A minibinder against Ribonuclease 3, one mutation at a time

We began with a 72-residue minibinder that laid its second and third helices, and the loop between them, across a mostly helical surface of Ribonuclease 3. All the structures and binding effects that follow were predicted by computer, and none was measured in a laboratory.

The target sequence was: MKGRSLNAEDRARLEAAIGYQFAEKERLDRALTHSSARSGRAINYQRLEFLGDRILGLCVAELLFQTFSDANEGELSVRLNQLVSAESCAKVADELSLHEFIRTGSDVKKITGKHMMNVRADVVESLIAAIYLDGGLEAARRFVLEHWTHRAASADGARRDAKTELQEWAHARFGVAPKYRTEDRSGPDHDPRFTVTVEVDGIDPETGVDRSKRGAEQVAAMKLLEREGVWQKRSAGN

The starting design was: DDDYDEDDEDFEEEFERFLDLLKRRMLENGDLDGDFPFDEDTLRFIRRFYRRFKRDGVDVEQQVKFMVVALR

Predicted complex (target, then binder):
């Protein structure tokens, strides 16, 4: 049986990792039980996930608002959506080693690795809700800031859509729009390969390759932005 | 027991420089009223986040920016 009830030693270790000691011990046990494990009570656990999602969004939005005082709503929204994603929540679950304690339904036991990402993310949201219900908003905020501040700092360099940014840059610098041309489509129909060239009047063109035409356009735009120094490719000197 | 290896000593030297940058930024912003040391709990908090910033390759300007907000 995976995800059994916590003994006192495991509870103390997990509460230390969380940075919060539950006054009502049942709240932690419930937060670690994914909604899939309680088919007759799934609504109650889904309500915890719902609440936790909203608290997470609030706390991260506050962090972004305070940190990026000059950012517009669109920039804040892009950062927020990335930071509150299932992938981000699953990474927090991994840092807390929650996989040792998460209880799931029998159907979920056949899911490995990446398929378990949504389960781990949902449990993190339920954990945030449990902290909130047990210790109030400030306790939940401390937990969120503890685990999201460095993620927000790492994601600060998160790039906007490459095609959109190239369009804005080309307009600002040269007064033109980028033009995309498909050079080649090869490979079998079930695994195609597109080569696309992007042209901006005034500079040399660039190419991108991907399994879809739109993907190849994004790669071409990304490579042009990196070549022109608009996007930083790596910390190593260009 | 806080025995350090060579990597821990390099970390501590860099961390002290980070603390200096952080204090300067907080003084400029009005977040500090005078030059005073962080207490032990605050230093542990800052050290924990600094280690994560380093692990994630966050540049120092962003490290300071986010740390100032986290300390409020």
């Amino acid at each position: 049986m995976k995800g059994r009830s916590l003994n006192a030693e495991d509870r103390a270790r997990l509460e230390a990792a969380i940075g919060y000691q539950f006054a009502e011990k049942e709240r932690l046990d419930r937060a670690l039980t994914h909604s899939s494990a309680r088919s007759g009570r799934a609504i109650n656990y889904q309500r915890l996930e719902f609440l936790g999602d909203r608290i997470l969004g609030l706390c991260v939005a506050e962090l972004l608002f305070q940190t990026f005082s000059d950012a517009n709503e669109g920039e804040l929204s892009v950062r927020l959506n990335q930071l509150v994603s299932a992938e981000s929540c699953a990474k927090v679950a991994d840092e807390l080693s929650l996989h040792e304690f998460i209880r799931t339904g029998s159907d979920v036991k056949k899911i490995t690795g990446k398929h378990m990402m949504n389960v781990r993310a949902d449990v993190v949201e339920s954990l945030i809700a449990a902290i909130y219900l047990d210790g109030g908003l400030e306790a939940a905020r401390r937990f969120v800031l503890e685990h999201w501040t460095h993620r927000a700092a790492s994601a600060d360099g998160a790039r906007r859509d490459a095609k959109t940014e190239l369009q804005e840059w080309a307009h600002a610098r040269f007064g033109v729009a980028p033009k995309y041309r498909t050079e080649d489509r090869s490979g079998p129909d079930h695994d195609p390969r597109f080569t696309v060239t992007v042209e901006v009047d005034g500079i040399d063109p660039e190419t991108g390759v991907d399994r879809s035409k739109r993907g190849a356009e994004q790669v071409a735009a990304m490579k042009l932005l990196e070549r022109e120094g608009v996007w930083q490719k790596r910390s190593a000197g260009n | 027991d806080d025995d350090y290896d060579e990597d821990d000593e390099d970390f501590e030297e860099e961390f002290e420089r980070f603390l200096d940058l952080l204090k300067r930024r907080m003084l400029e912003n009005g977040d500090l009223d005078g030059d005073f040391p962080f207490d032990e709990d605050t230093l542990r908090f800052i050290r924990r986040f600094y280690r994560r910033f380093k692990r994630d390759g966050v540049d120092v300007e962003q490290q300071v920016k986010f740390m100032v907000v986290a300390l409020r």

From the binder's second helix, Arg48 and Arg52 formed salt bridges with the target's Glu146, while Phe49 and Phe53 lay along the target helix running from there to Ala153. From the third helix, Phe66 and Val69 covered a neighboring patch around the target's Leu63 and Thr67. Each candidate was built from, and compared with, the best design so far, which I will call the reference.

The first candidate carried R52G, in the second helix, and the modelled interface improved. Arg52 had bonded to both the side chain and the backbone of the target's Glu146 and rested against His150, whereas glycine only grazed His150. Elsewhere, the binder's Phe45 reached the target's Arg142, Phe49 met Leu145, and Arg48 gained a hydrogen bond to the backbone of Ala17, although Asp56 lost its bond to Ser154. Removing the long side chain may have let the helix settle more comfortably. This candidate became the reference.

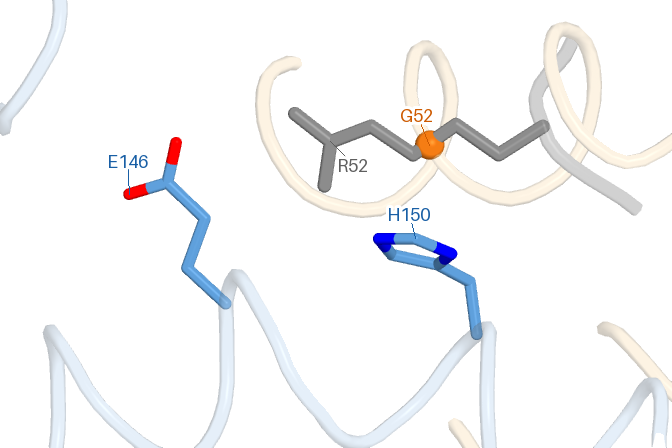
R52G beside the target's Glu146 and His150, with the old side chain in gray, the new one in orange and target residues in blue. The close-ups each come from a single predicted structure, whose polar contacts are dashed; the discussion ignores those that don't recur across predictions.

Next came F66V, in the third helix, which the calculation strongly disfavored. The phenyl ring had spanned two target helices, touching Thr67 and Phe68 on one side and Thr149, Ala152, Ala153 and Asp156 on the other. With valine, the binder could not be placed reliably. A short, branched side chain probably could not bridge that distance.

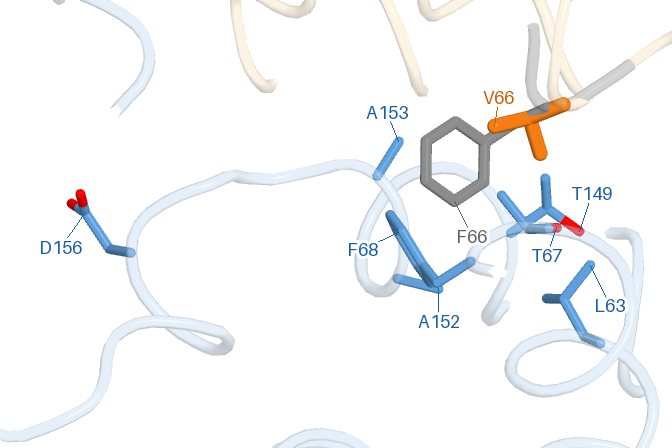
F66V among the target's Thr67, Phe68, Ala152 and Ala153.

With G52W, the modelled interface deteriorated sharply. Where glycine had only brushed the target's His150, there was now the largest side chain of all, and no dependable arrangement emerged. Since glycine had also outdone arginine, I infer that bulk here hindered the approach of the second helix.

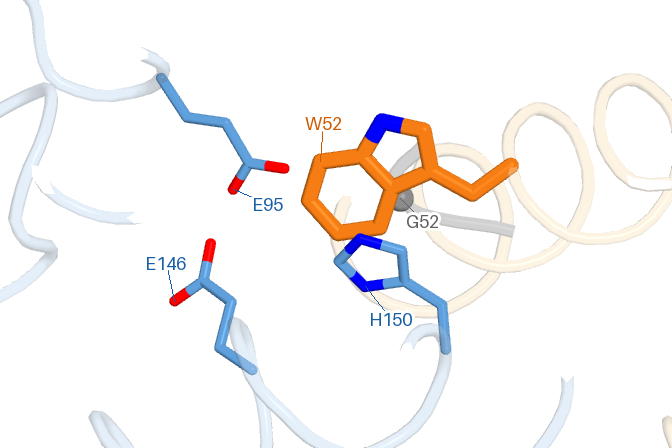
G52W with the target's Glu95, Glu146 and His150.

Q62Y, early in the third helix, was predicted to be very harmful. Gln62 had hydrogen-bonded to the target's Asp156 and Arg160, a pairing that suits an amide, which can donate to the acid and accept from the base. Tyrosine left the binder's position uncertain, perhaps because a hydroxyl on a rigid ring could not reproduce that geometry.

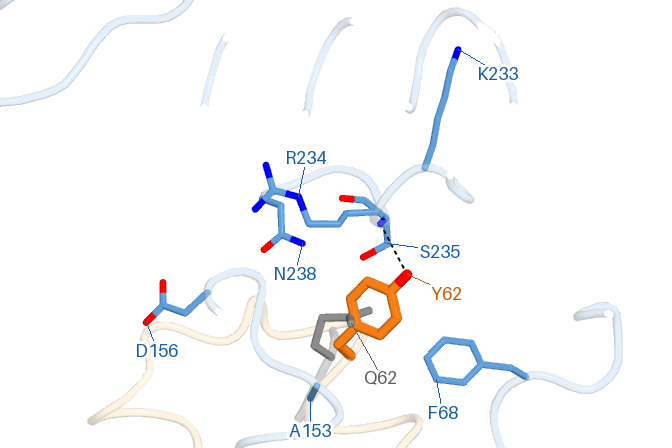
Q62Y with target residues including Phe68, Ala153 and Asp156.

At the end of the second helix, D56N was expected to hurt. Asp56 had made a hydrogen bond to the target's His150 and leaned on Ser154, while the asparagine version gave no trustworthy complex. The two side chains are nearly the same shape, so the negative charge, or the extra acceptor oxygen, seems to have mattered.

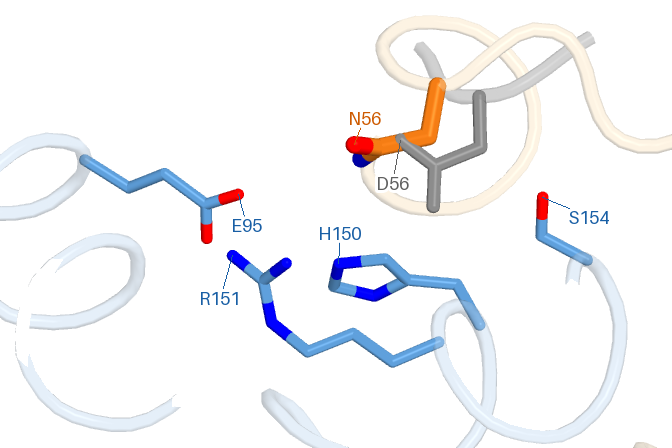
D56N near the target's His150, Arg151 and Ser154.

For R48W, in the same helix, the predicted effect was strongly negative. Arg48 had paired with the target's Glu146 and bonded to the backbone at Ala16 and Ala17, and the model found no convincing fit without it. Carbonyls at a helix end are natural partners for arginine, and tryptophan, uncharged and a more limited donor, presumably could not take over.

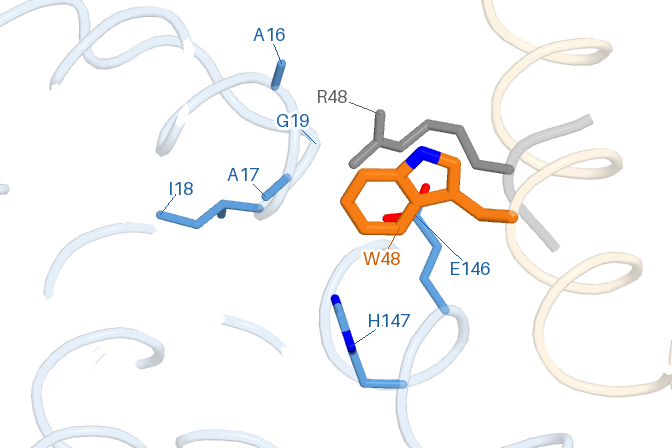
R48W with the target's Ala16, Ala17 and Glu146.

The mutation F66L was heavily disfavored by the calculation. The ring's broad contact, from the target's Thr67 across to Asp156, gave way to an unresolved placement. Leucine is larger than valine and comfortable in helices, yet neither could substitute, which suggests that this patch needed the reach or flat face of phenylalanine as well as its hydrophobicity.

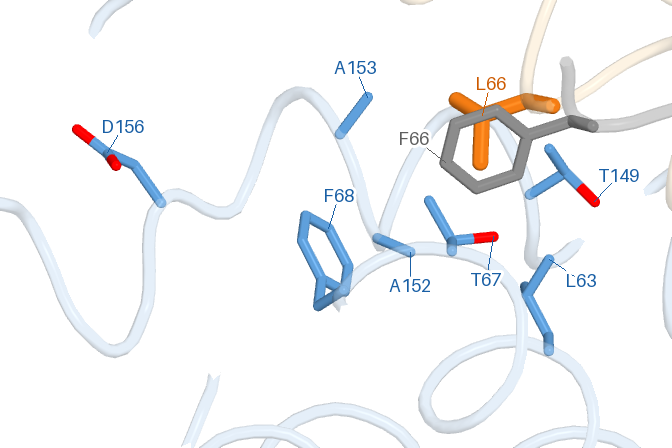
F66L among the target's Leu63, Thr67, Phe68 and Ala153.

Another candidate, Q62W, was expected to hurt badly. Glutamine's links to the target's Asp156 and Arg160 had no clear successor, as the docking became unreliable. An indole can donate a hydrogen bond but has no oxygen to offer arginine, and its size may have added to the difficulty.

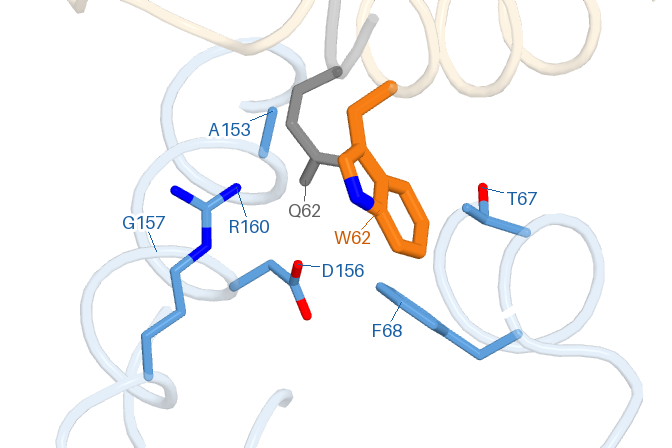
Q62W with the target's Asp156, Gly157 and Arg160.

Under Q62F, the modelled interface deteriorated severely. Phenylalanine has no polar group with which to keep the bonds to the target's Asp156 and Arg160, and no credible complex was found. Three aromatic residues had now fared alike, so this charged spot appeared ill suited to large rings.

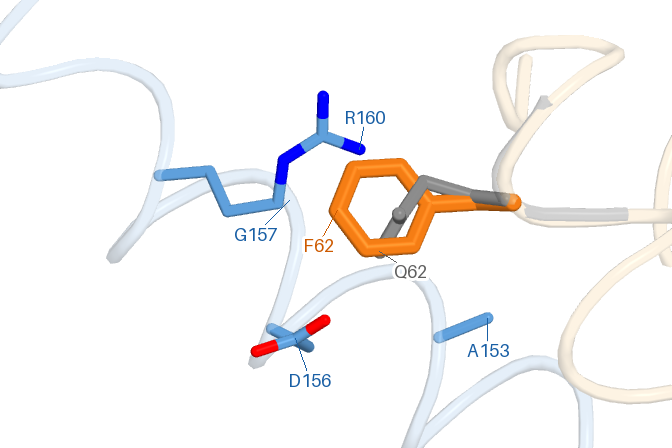
Q62F laid onto the reference's pose, beside the target's Asp156 and Arg160.

Q62V was predicted to be harmful, though less so than the aromatic replacements. Valine could not make glutamine's hydrogen bonds either, and the binder's placement was again in doubt. Because a small residue also fell short, crowding was unlikely to be the whole explanation, and the polar contacts themselves probably counted.

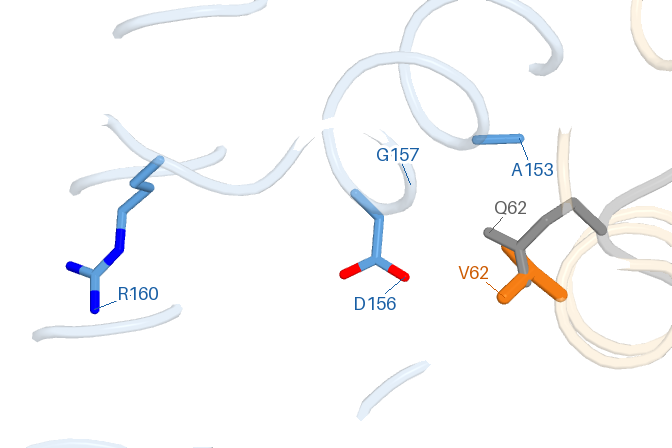
Q62V with the target's Ala153, Asp156 and Arg160.

In the loop between the two helices, V58A had a negative predicted effect. Val58 had nestled against the target's Ala153 and Ser154, and alanine produced no settled binding mode. Those target residues are small, so the binder may have needed valine's extra methyl groups to close the gap.

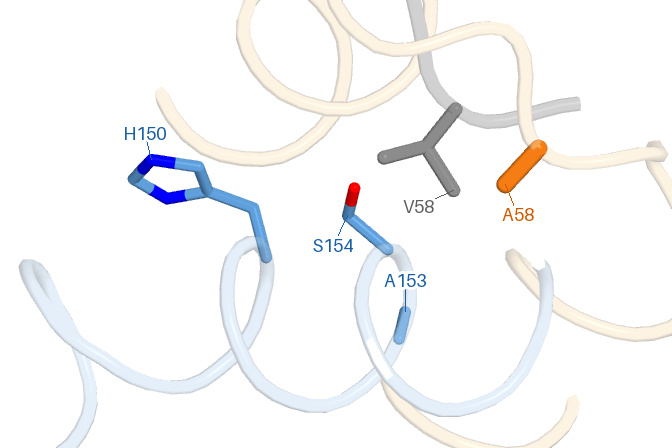
V58A next to the target's His150, Ala153 and Ser154.

The calculation strongly disfavored K65Y, in the third helix. In the reference, Lys65 formed a salt bridge with the target's Asp156, while the tyrosine model was too uncertain to read. The lost charge, the added ring, or both could have been responsible.

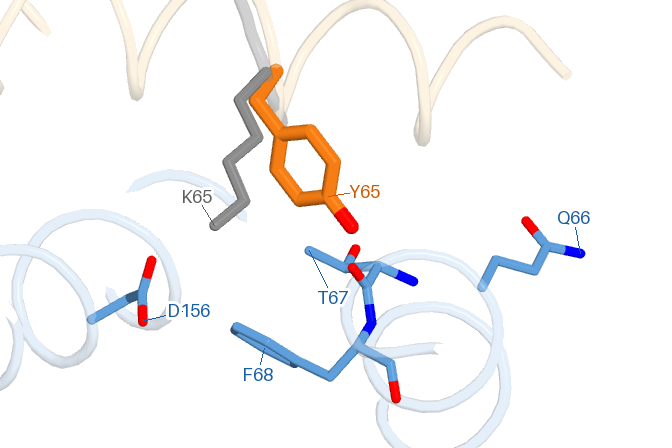
K65Y laid onto the reference's pose, with the target's Gln66, Thr67, Phe68 and Asp156.

With F49I, in the second helix, the modelled interface improved greatly. Isoleucine touched the same target residues as phenylalanine had, Leu145, Glu146 and Thr149, so its partners alone did not explain the gain. Nearby, the binder's Phe45 reached the target's Leu145, and Asp41 gained a backbone hydrogen bond with Arg142. Against that, the binder's Arg44 drew close to the like-charged Arg142, and Phe66 parted from Thr149. A more compact hydrophobic residue may have let the start of the helix sit closer. The reference now carried R52G/F49I.

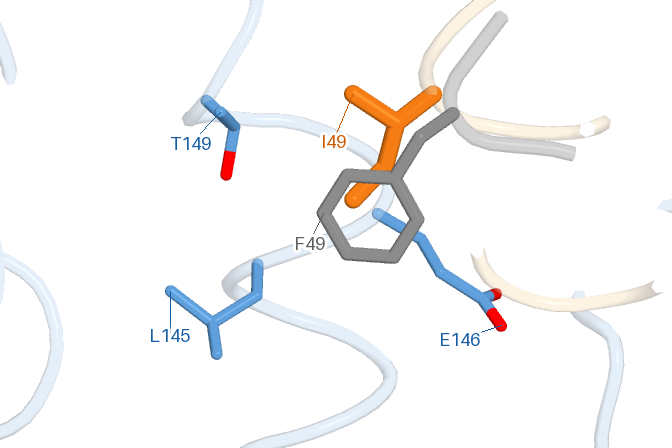
F49I against the target's Leu145, Glu146 and Thr149.

R55H, late in the second helix, was predicted to be harmless but no real help. Arg55 had formed a salt bridge with the target's Glu95, whereas histidine found no lasting partner, and the binder's Arg48 also stopped resting against the target's Glu146. The bridge apparently contributed little, as is common for charge pairs exposed to water. The reference kept its arginine.

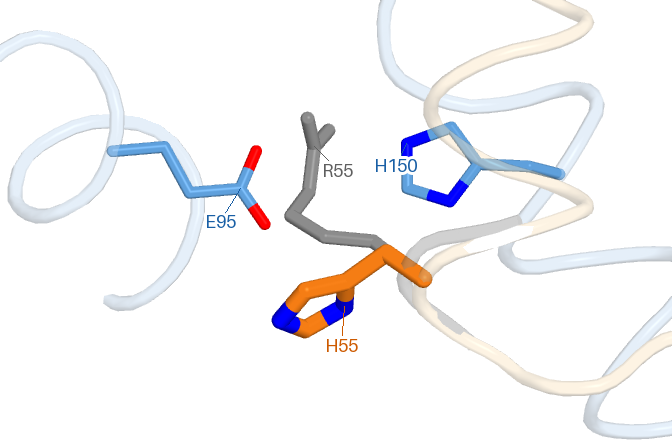
R55H with the target's Glu95 and His150.

Toward the other end of that helix, R44A left the modelled interface about as good as before. Arg44 had held its positive charge near the target's Arg142, which alanine only skimmed. Removing the apparent repulsion brought no clear benefit, so it was probably mild, and the mutation was not kept.

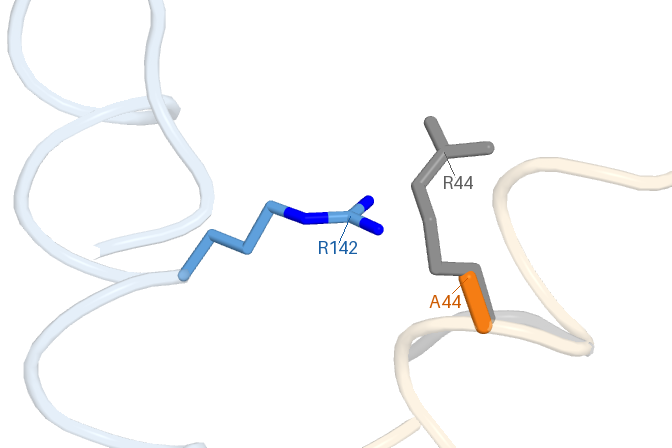
R44A opposite the target's Arg142.

The predicted effect of R44M was essentially neutral. Methionine removed the charge while keeping much of arginine's length, but it made only glancing contact with the target's Arg142. With charged, small and hydrophobic residues all faring similarly, this position looked tolerant, and the reference stood.

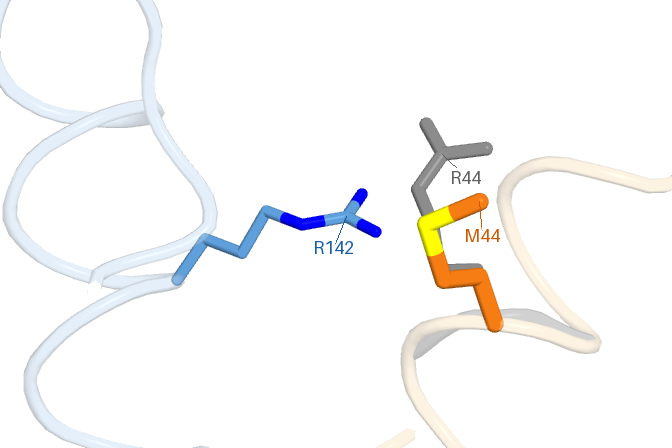
R44M opposite the target's Arg142.

The best design overall was therefore R52G/F49I, which the calculation favored greatly over the start and whose interface was modelled with confidence.

Its sequence was: DDDYDEDDEDFEEEFERFLDLLKRRMLENGDLDGDFPFDEDTLRFIRRIYRGFKRDGVDVEQQVKFMVVALR

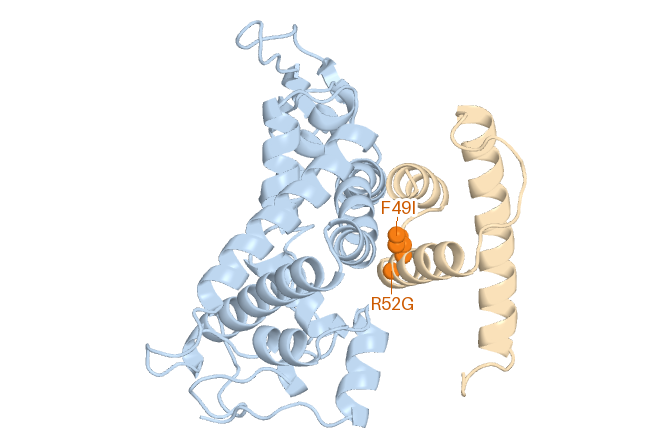
The whole final complex, with the target in pale blue, the binder in pale orange and the changes R52G/F49I as orange spheres.

So what did this target want from a binder? The predictions favored a hydrophobic strip, made of the binder's Phe45, Ile49, Phe53 and Val58, along the target helix from Arg142 to Ser154, with Phe66 and Val69 extending it toward the target's Thr67. Size had to suit each binder position: glycine at 52, isoleucine in preference to phenylalanine at 49, valine in preference to alanine at 58, and the full aromatic ring at 66.

Around that strip, they favored specific polar partners: arginine at 48 for the target's Ala16 and Ala17 backbone and Glu146, aspartate at 56 for His150, glutamine at 62 for Asp156 and Arg160, and lysine at 65 near Thr67 and Asp156. Binder positions 44 and 55 tolerated the replacements tried. The changes to avoid, by these predictions, were large rings at 48, 52, 62 or 65, smaller side chains at 58 or 66, and removal of the charge at 56 or the amide at 62.